# A nanobody interface on a Streptomyces helicase-associated domain

A single helical glutamine stands out on this helicase-associated domain-containing protein from Streptomyces, because all three binding loops (CDRs) of the starting nanobody meet it. Leucines and alanines lie beside it, and a more polar stretch follows as its helix ends.

Target sequence: MKGSGPFLRGLAALQQYAQREGHVRVPRQWTEHLPTASTGAAGAAEGGGDVSAVRLGVWLSNTRQRRENLTGEQRQALAALGVDWAA

Starting nanobody: QVQLQESGGGLVQAGGSLRLSCATSTHLYSVPFTAWFRQAPGKEREFVAVLYNFTGRTDYANSVKNRFTISRDNAKNTVYLQMNSLKPEDTAVYYCAAGRRYRSKNVRDNIDNWGQGTQVTVSS

Backbone model:
């Protein structure tokens, strides 16, 4: 999937949220914490910070706003996780 | 819809191994999780294993933990179930399953599509 590092990190956070909560209605202010092994290199330079943190609510909102820039594969992945506007 | 085709079932002696395959009709990102279920005669389908494709997480029924391993070959759009240390009580029809939406915390409630099943028979 093109652009896969940052986008895949978002998908992983969204899948983890959906697995736990049973839906993808993520609050705008929600931060999701991934296990360190499933995060990309993003955030690795933050001193002592939690490199696993994903601002998932903001990420999903921004992704929706920019949905015309999504590839077909990216759109399919979001739809498959239950994101209604991606269907 | 996702099409699922299981293969690799058969007859095996107790203590033996089998590897089941589930070919999917579509790419990685259209199948966010794949699961294996099994059904012994006279029983309900029961959960065996699940693989969550974006996180890489797996989960297993307690009865198969440490004996069975679910894995995926993304290039072949195929999910596997490696079954080791097989017991007669593992005898069942094994089904590959996938879902397209999360509706519940329960894996079964999220399943949209089932394969036709492959028979595994473990003899003593």
């Amino acid at each position: 999937m093109k652009g896969s590092g940052p986008f895949l990190r978002g998908l992983a956070a969204l899948q983890q949220y959906a697995q736990r909560e049973g839906h993808v209605r993520v609050p705008r202010q929600w931060t999701e914490h991934l296990p360190t092994a499933s995060t990309g290199a993003a955030g690795a330079a933050e001193g002592g910070g939690d490199v696993s943190a994903v601002r998932l609510g903001v990420w999903l909102s921004n992704t929706r706003q920019r949905r015309e820039n999504l590839t077909g594969e990216q759109r399919q992945a979001l739809a498959a996780l239950g994101v209604d506007w991606a269907a | 819809q996702v099409q699922l085709q299981e293969s690799g079932g058969g007859l095996v002696q107790a203590g033996g191994s089998l590897r089941l395959s589930c070919a999917t009709s579509t790419h990685l990102y259209s199948v966010p999780f794949t699961a294996w279920f099994r059904q012994a005669p006279g029983k309900e389908r029961e959960f065996v294993a699940v693989l969550y494709n974006f996180t890489g997480r797996t989960d297993y029924a307690n009865s198969v933990k440490n004996r069975f391993t679910i894995s995926r070959d993304n290039a072949k759009n195929t999910v596997y179930l490696q079954m080791n240390s097989l017991k007669p009580e593992d005898t069942a029809v094994y089904y590959c399953a996938a879902g397209r939406r999360y509706r519940s915390k329960n894996v079964r409630d999220n399943i949209d599509n089932w394969g036709q099943g492959t028979q595994v028979t473990v003899s003593s």

Numbering is sequential along each chain and follows no antibody scheme. All structures and outcomes here are computed predictions, with no measured affinity behind them. Each candidate is built from, and compared with, the best design so far, called the incumbent. Residues belong to the binder unless marked as the target's.

## The CDR3 margin and the hydrophobic patch

The first candidate combines Arg100Met and Ser104Thr in CDR3. Arg100 grazes target residues Ala79 to Gly82, and Ser104 brushes target Gly22. The change is predicted to hurt binding severely. Met100 retains only a faint contact with target Ala80, and Thr104 has no stable partner. Such marginal contacts do not explain so large a loss.

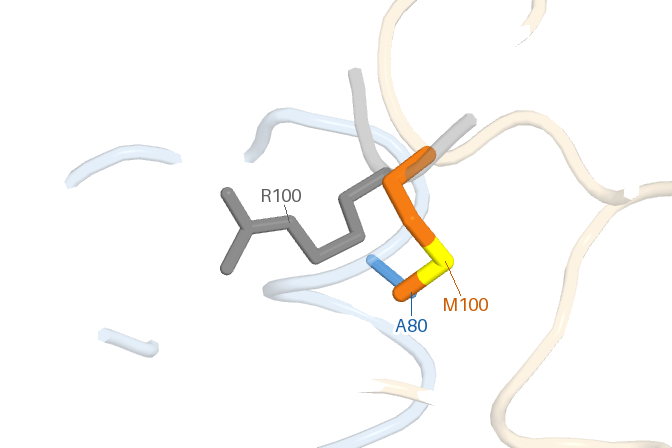
Arg100Met beside target Ala80, with the old side chain in gray, the new in orange and target residues in blue. Each close-up shows one of several predicted models, with close polar atoms joined by dashes; the discussion ignores those that don't recur across predictions.

Phe54Tyr alters a CDR2 ring that rests against target Leu11, Gln15, Ala77 and Leu81, while its backbone hydrogen-bonds to that glutamine. When it is introduced, the modelled complex is about as tight as before, and the incumbent stays. Tyrosine keeps these contacts except target Ala77, and Ser30 loses its hydrogen bond to target Gln76. The shared aromatic ring probably does most of the work.

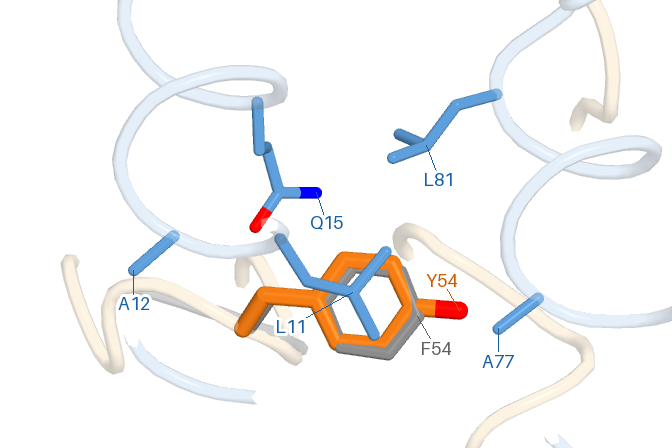
Phe54Tyr among target Leu11, Ala12, Gln15, Ala77 and Leu81.

Pro32Val replaces a CDR1 proline that lies against target Ala80 and Leu81 and makes a backbone hydrogen bond to target Gln15. Introduced into the incumbent, it produces a predicted loss in binding. Valine preserves those contacts, but the Ser30 bond disappears, as does the packing of Tyr52 against target Gln15. Proline's rigidity may help position its neighbours.

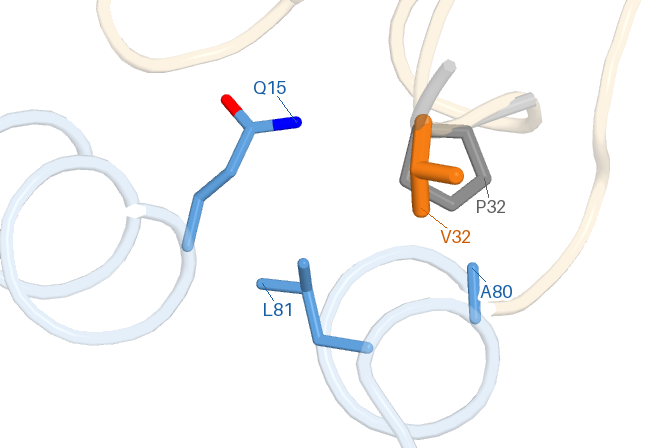
Pro32Val with target Gln15, Ala80 and Leu81.

## Around target Gln15

Thr55Ala and Lys105Arg come together. Thr55 touches target Ala12 and Gln15, bonding to the latter through its backbone, while Lys105 lies along target Arg20 and Glu21. As a result of the pair, computed affinity decreases. Ala55 keeps its hold on the glutamine but no longer reaches target Ala12, Arg105 moves to target Gln19, and Pro32 leaves target Leu81. Thinner packing may be responsible, though neither substitution is isolated.

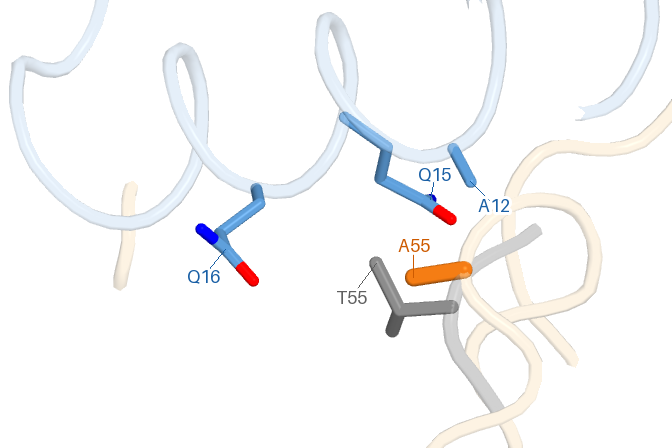
Thr55Ala near target Ala12, Gln15 and Gln16.

Phe33Leu is evaluated at a CDR1 position that only skims target Gln15. The candidate is predicted to bind far more loosely than the incumbent. Leu33 makes no persistent target contact, although Lys105 gains a hydrogen bond to the backbone of target Arg20. The contacts do not account for the loss; the phenylalanine may support the nanobody's own loops.

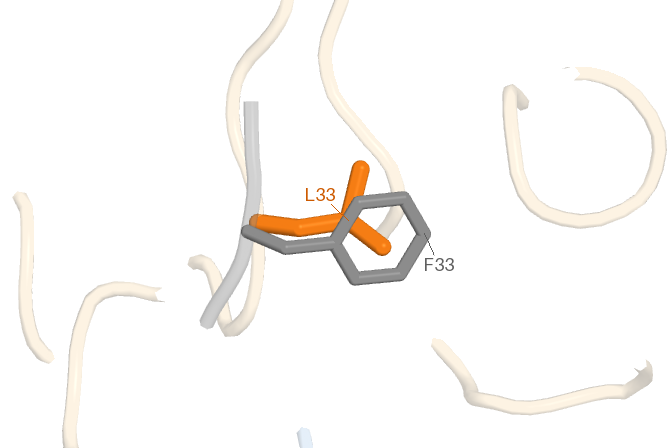
Close-up of Phe33Leu, with no target residue near enough to draw.

Tyr29Val and Phe54Met remove a ring that grazes target Met1 and Ala77 and the ring covering target Leu11 and Leu81. Binding drops steeply in the model. No reliable binding arrangement emerges, so new contacts cannot be read. Losing aromatic surface is a plausible cause, at either position.

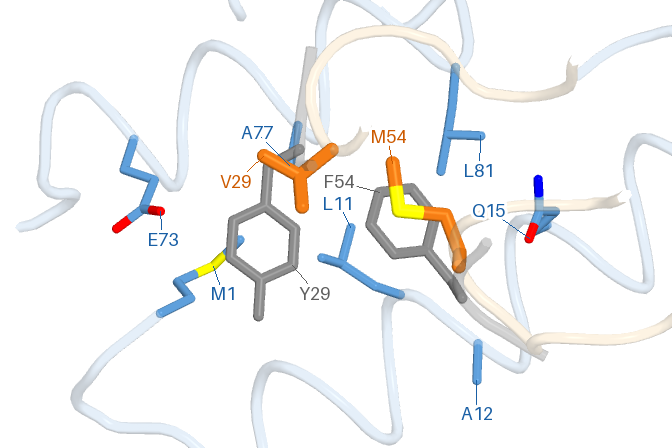
Phe54Met and Tyr29Val with target Met1, Leu11, Ala12, Gln15, Glu73, Ala77 and Leu81.

Phe54Tyr and Thr55Ala are next paired, altering the ring on the leucine patch and its neighbour against target Ala12 and Gln15. The change is predicted to help binding, and this candidate becomes the incumbent. Tyr54 keeps all of phenylalanine's contacts, including target Ala77, both backbone bonds to target Gln15 survive, and Tyr29 gains a hydrogen bond to the backbone of target Met1. Since Phe54Tyr alone was neutral, alanine appears to help in this setting, perhaps by giving the tyrosine room to settle.

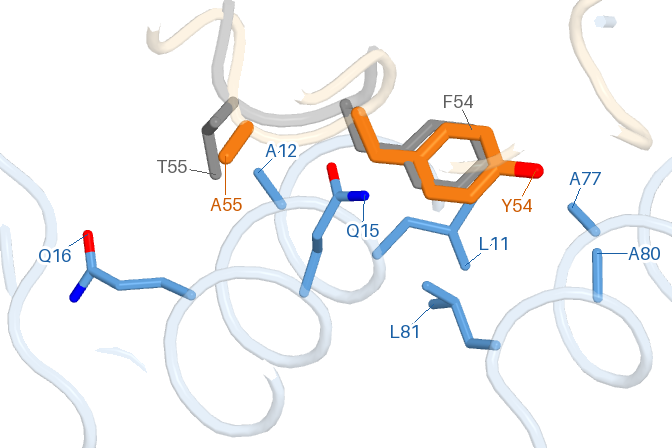
Phe54Tyr and Thr55Ala with target Leu11, Ala12, Gln15, Gln16, Ala77, Ala80 and Leu81.

## The polar end of the helix and the CDR2 face

Lys105Arg is now tested alone, replacing a lysine that rests against target Glu21. With it, the predicted complex is much weaker. The model finds no dependable placement for the binder. Charge is conserved, so the broader guanidinium group may fit poorly in this version of CDR3.

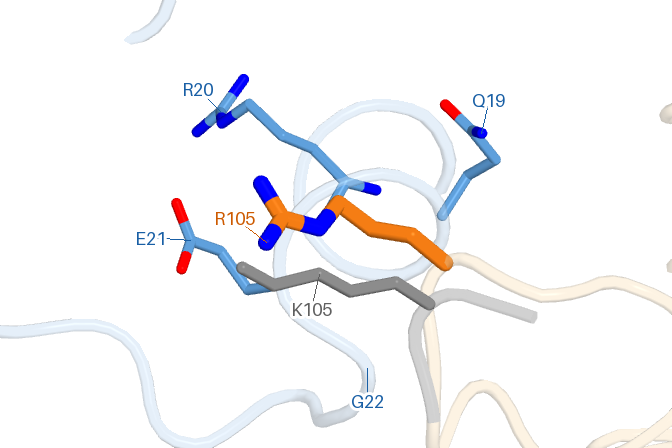
Lys105Arg, superposed on the incumbent's pose, with target Gln19, Arg20, Glu21 and Gly22.

Tyr52Arg exchanges a CDR2 ring lying across target Gln15 and Gln19. Introduced into the incumbent, it produces a large computed loss in binding. Arginine keeps both contacts and adds a hydrogen bond to target Gln19, while Ala55 reaches target Ala12 and Tyr102 reaches target Leu81. However, the Tyr29 bond is lost, along with a backbone bond from Asn53 to target Gln15. A flat ring probably suits these glutamines better than a flexible, charged chain.

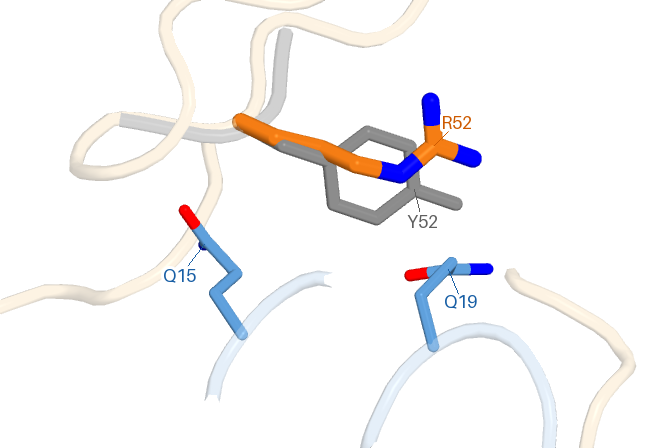
Tyr52Arg against target Gln15 and Gln19.

Tyr54Ser accompanies Tyr102Trp. Tyr54 covers the leucine patch, while Tyr102, in CDR3, hydrogen-bonds to target Gln15 and touches target Ala18, Gln19 and Gly22. As a result, expected affinity falls sharply. The binder has no trustworthy docked position. Serine is probably too small and polar for the patch, but the bulkier tryptophan may share the blame.

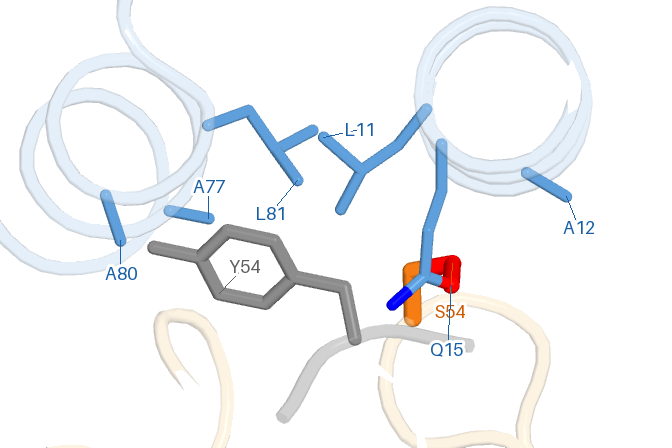
Tyr54Ser with target Leu11, Ala12, Gln15, Ala77, Ala80 and Leu81.

## CDR3 and its neighbouring loops

Asn53Met and Arg100Tyr are evaluated together. Asn53 bonds to target Gln15 through its backbone, and Arg100 lightly meets target Ala80, Leu81 and Gly82. The resulting design is predicted to be a looser binder than the incumbent. Met53 retains the backbone bond and Tyr100 only grazes target Ala80, while the Tyr29 bond and a salt bridge from Arg101 to target Asp84 disappear. Both candidates lacking Arg100 fare worse, which suggests an indirect role, although each carries another substitution.

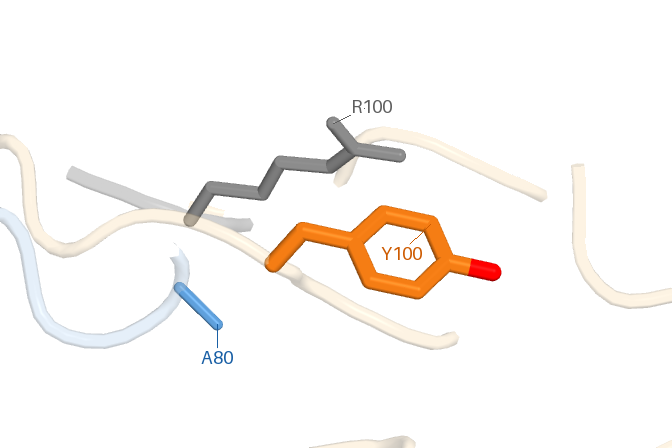
Arg100Tyr beside target Ala80.

Tyr102Met replaces the ring that bonds to target Gln15 and lies against target Ala18, Gln19 and Gly22. Binding rises in the model, and the candidate becomes the incumbent. Met102 packs against target Gln15, Gln19 and Leu81, and its backbone hydrogen-bonds to that of target Ala80. Ala55 gains contact with target Ala12, and Arg57 with target Pro35. The Tyr29 and Asn53 bonds and the Arg101 salt bridge are lost, so they appear dispensable. A slender, flexible hydrophobic chain may let CDR3 sit closer.

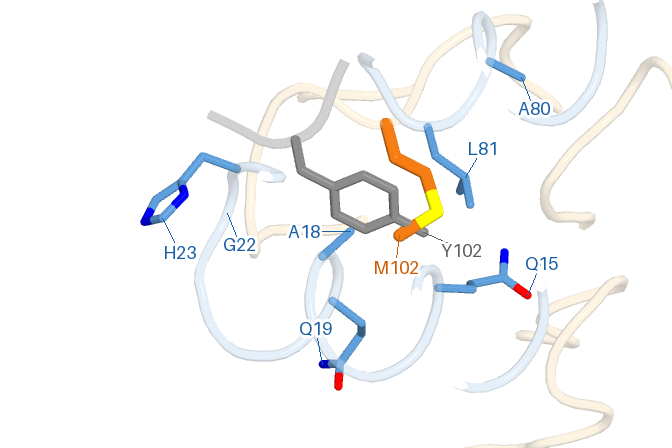
Tyr102Met with target Gln15, Ala18, Gln19, Gly22, His23, Ala80 and Leu81.

Ala55Phe and Met102Asn alter the alanine facing target Ala12 and Gln15 and the methionine spanning target Gln15, Gln19 and Leu81. The change is predicted to hurt binding greatly. No convincing complex is modelled. Phenylalanine could crowd the helix, and asparagine could be too short and polar to replace methionine, but these effects cannot be separated.

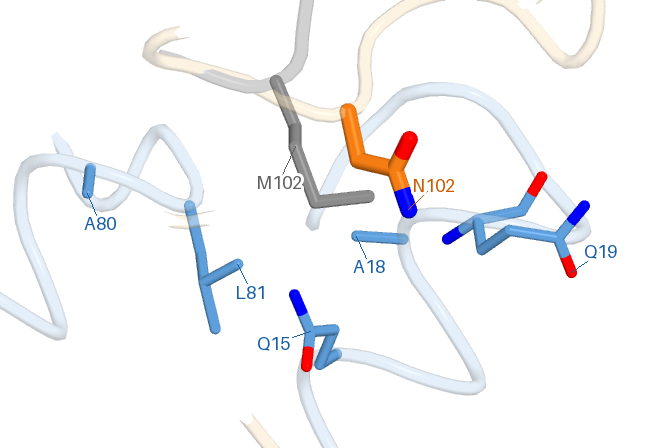
Met102Asn, superposed on the incumbent's pose, with target Gln15, Ala18, Gln19, Ala80 and Leu81.

## The rim and the loops flanking the helix

Tyr29Phe is joined by Ser104Met. Tyr29 brushes target Met1 and Ala77, and Ser104 has no lasting contact. When they are introduced, the computed complex is essentially no different in strength, and the incumbent stays. Phe29 settles against target Leu8 and Leu11, Met104 remains unengaged, and Arg57 leaves target Pro35. The gained and lost packing may roughly cancel.

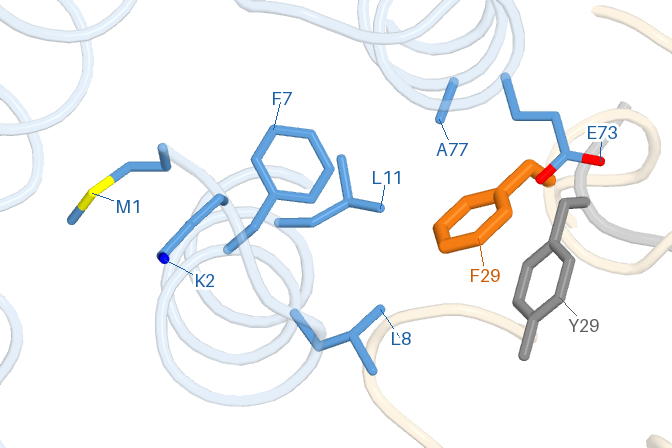
Tyr29Phe with target Met1, Lys2, Phe7, Leu8, Leu11, Glu73 and Ala77.

Asn53Ile is combined with Lys105Arg. Asn53 now only skims target Gln15, and Lys105 rests against target Glu21 and Gly22. Introduced into the incumbent, the pair produces a predicted gain in binding and is carried forward. Ile53 remains peripheral, whereas Arg105 keeps the lysine's packing and hydrogen-bonds to the backbone of target Arg20. Arg101 also meets target Ala80. Arginine suits the exposed carbonyls at a helix end, but given its earlier showings, any benefit probably depends on Met102, Ile53 or both.

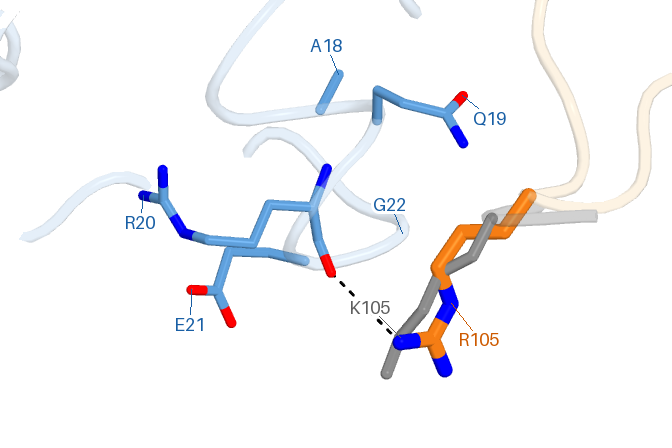
Lys105Arg with target Ala18, Gln19, Arg20, Glu21 and Gly22.

Pro32Ala and Tyr52Gln replace the proline that contacts target Ala80 and bonds to target Gln15, and the ring across target Gln15 and Gln19. As a result, predicted affinity decreases greatly. The binder shifts, leaving Ala32 faintly in touch with target Gln15 and Gln52 disengaged. His27 meets target Gln76, and Tyr29 and Tyr54 make new contacts with target Ala77. However, Ala55 leaves target Ala12, and both it and Tyr54 lose their backbone bonds to target Gln15. Pro32 and Tyr52 probably help hold the loops around this glutamine, consistent with the earlier single substitutions.

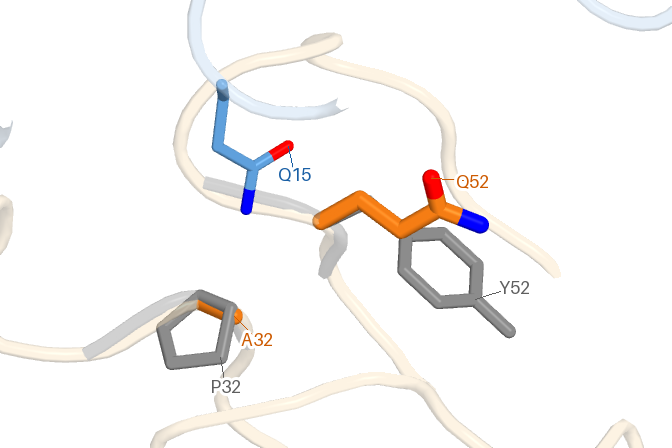
Pro32Ala and Tyr52Gln near target Gln15, with the incumbent superposed on the candidate's pose.

## What the target asks of a binder

The best design carries Asn53Ile, Phe54Tyr, Thr55Ala, Tyr102Met and Lys105Arg. It is predicted to bind far better than the starting nanobody, with a confidently modelled interface.

Final sequence: QVQLQESGGGLVQAGGSLRLSCATSTHLYSVPFTAWFRQAPGKEREFVAVLYIYAGRTDYANSVKNRFTISRDNAKNTVYLQMNSLKPEDTAVYYCAAGRRMRSRNVRDNIDNWGQGTQVTVSS

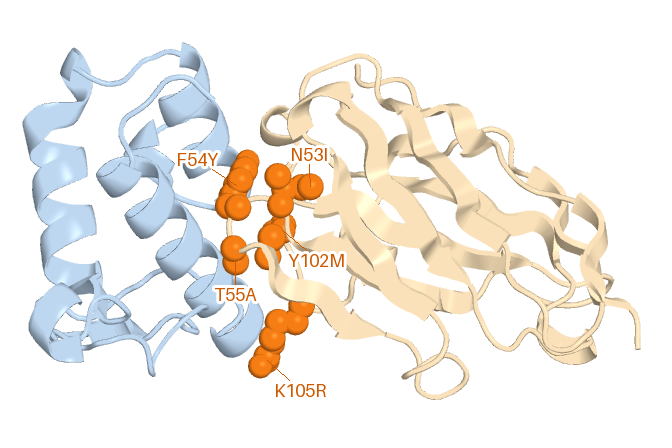
The final complex, with the target pale blue, the binder pale orange and side chains that differ from the start as orange spheres.

The predictions favor a binder that surrounds target Gln15 with backbone hydrogen bonds from positions 32, 54 and 55. They favor proline at 32, tyrosine at 52 across target Gln15 and Gln19, and an aromatic ring at 54 over target Leu11, Ala77 and Leu81, with a small alanine beside it when that ring is tyrosine. At 102 they prefer flexible, hydrophobic methionine, whose backbone pairs with target Ala80. Arginine at 105 can engage the backbone of target Arg20, but is favored only alongside Ile53 and Met102.

The predictions argue against replacing Pro32, Tyr52 or Phe33, even though the last has little target contact. With less certainty, because those substitutions came in pairs, they also disfavor removing Arg100, losing the ring at 29 or 54, adding bulk at 55, and placing tryptophan or asparagine at 102.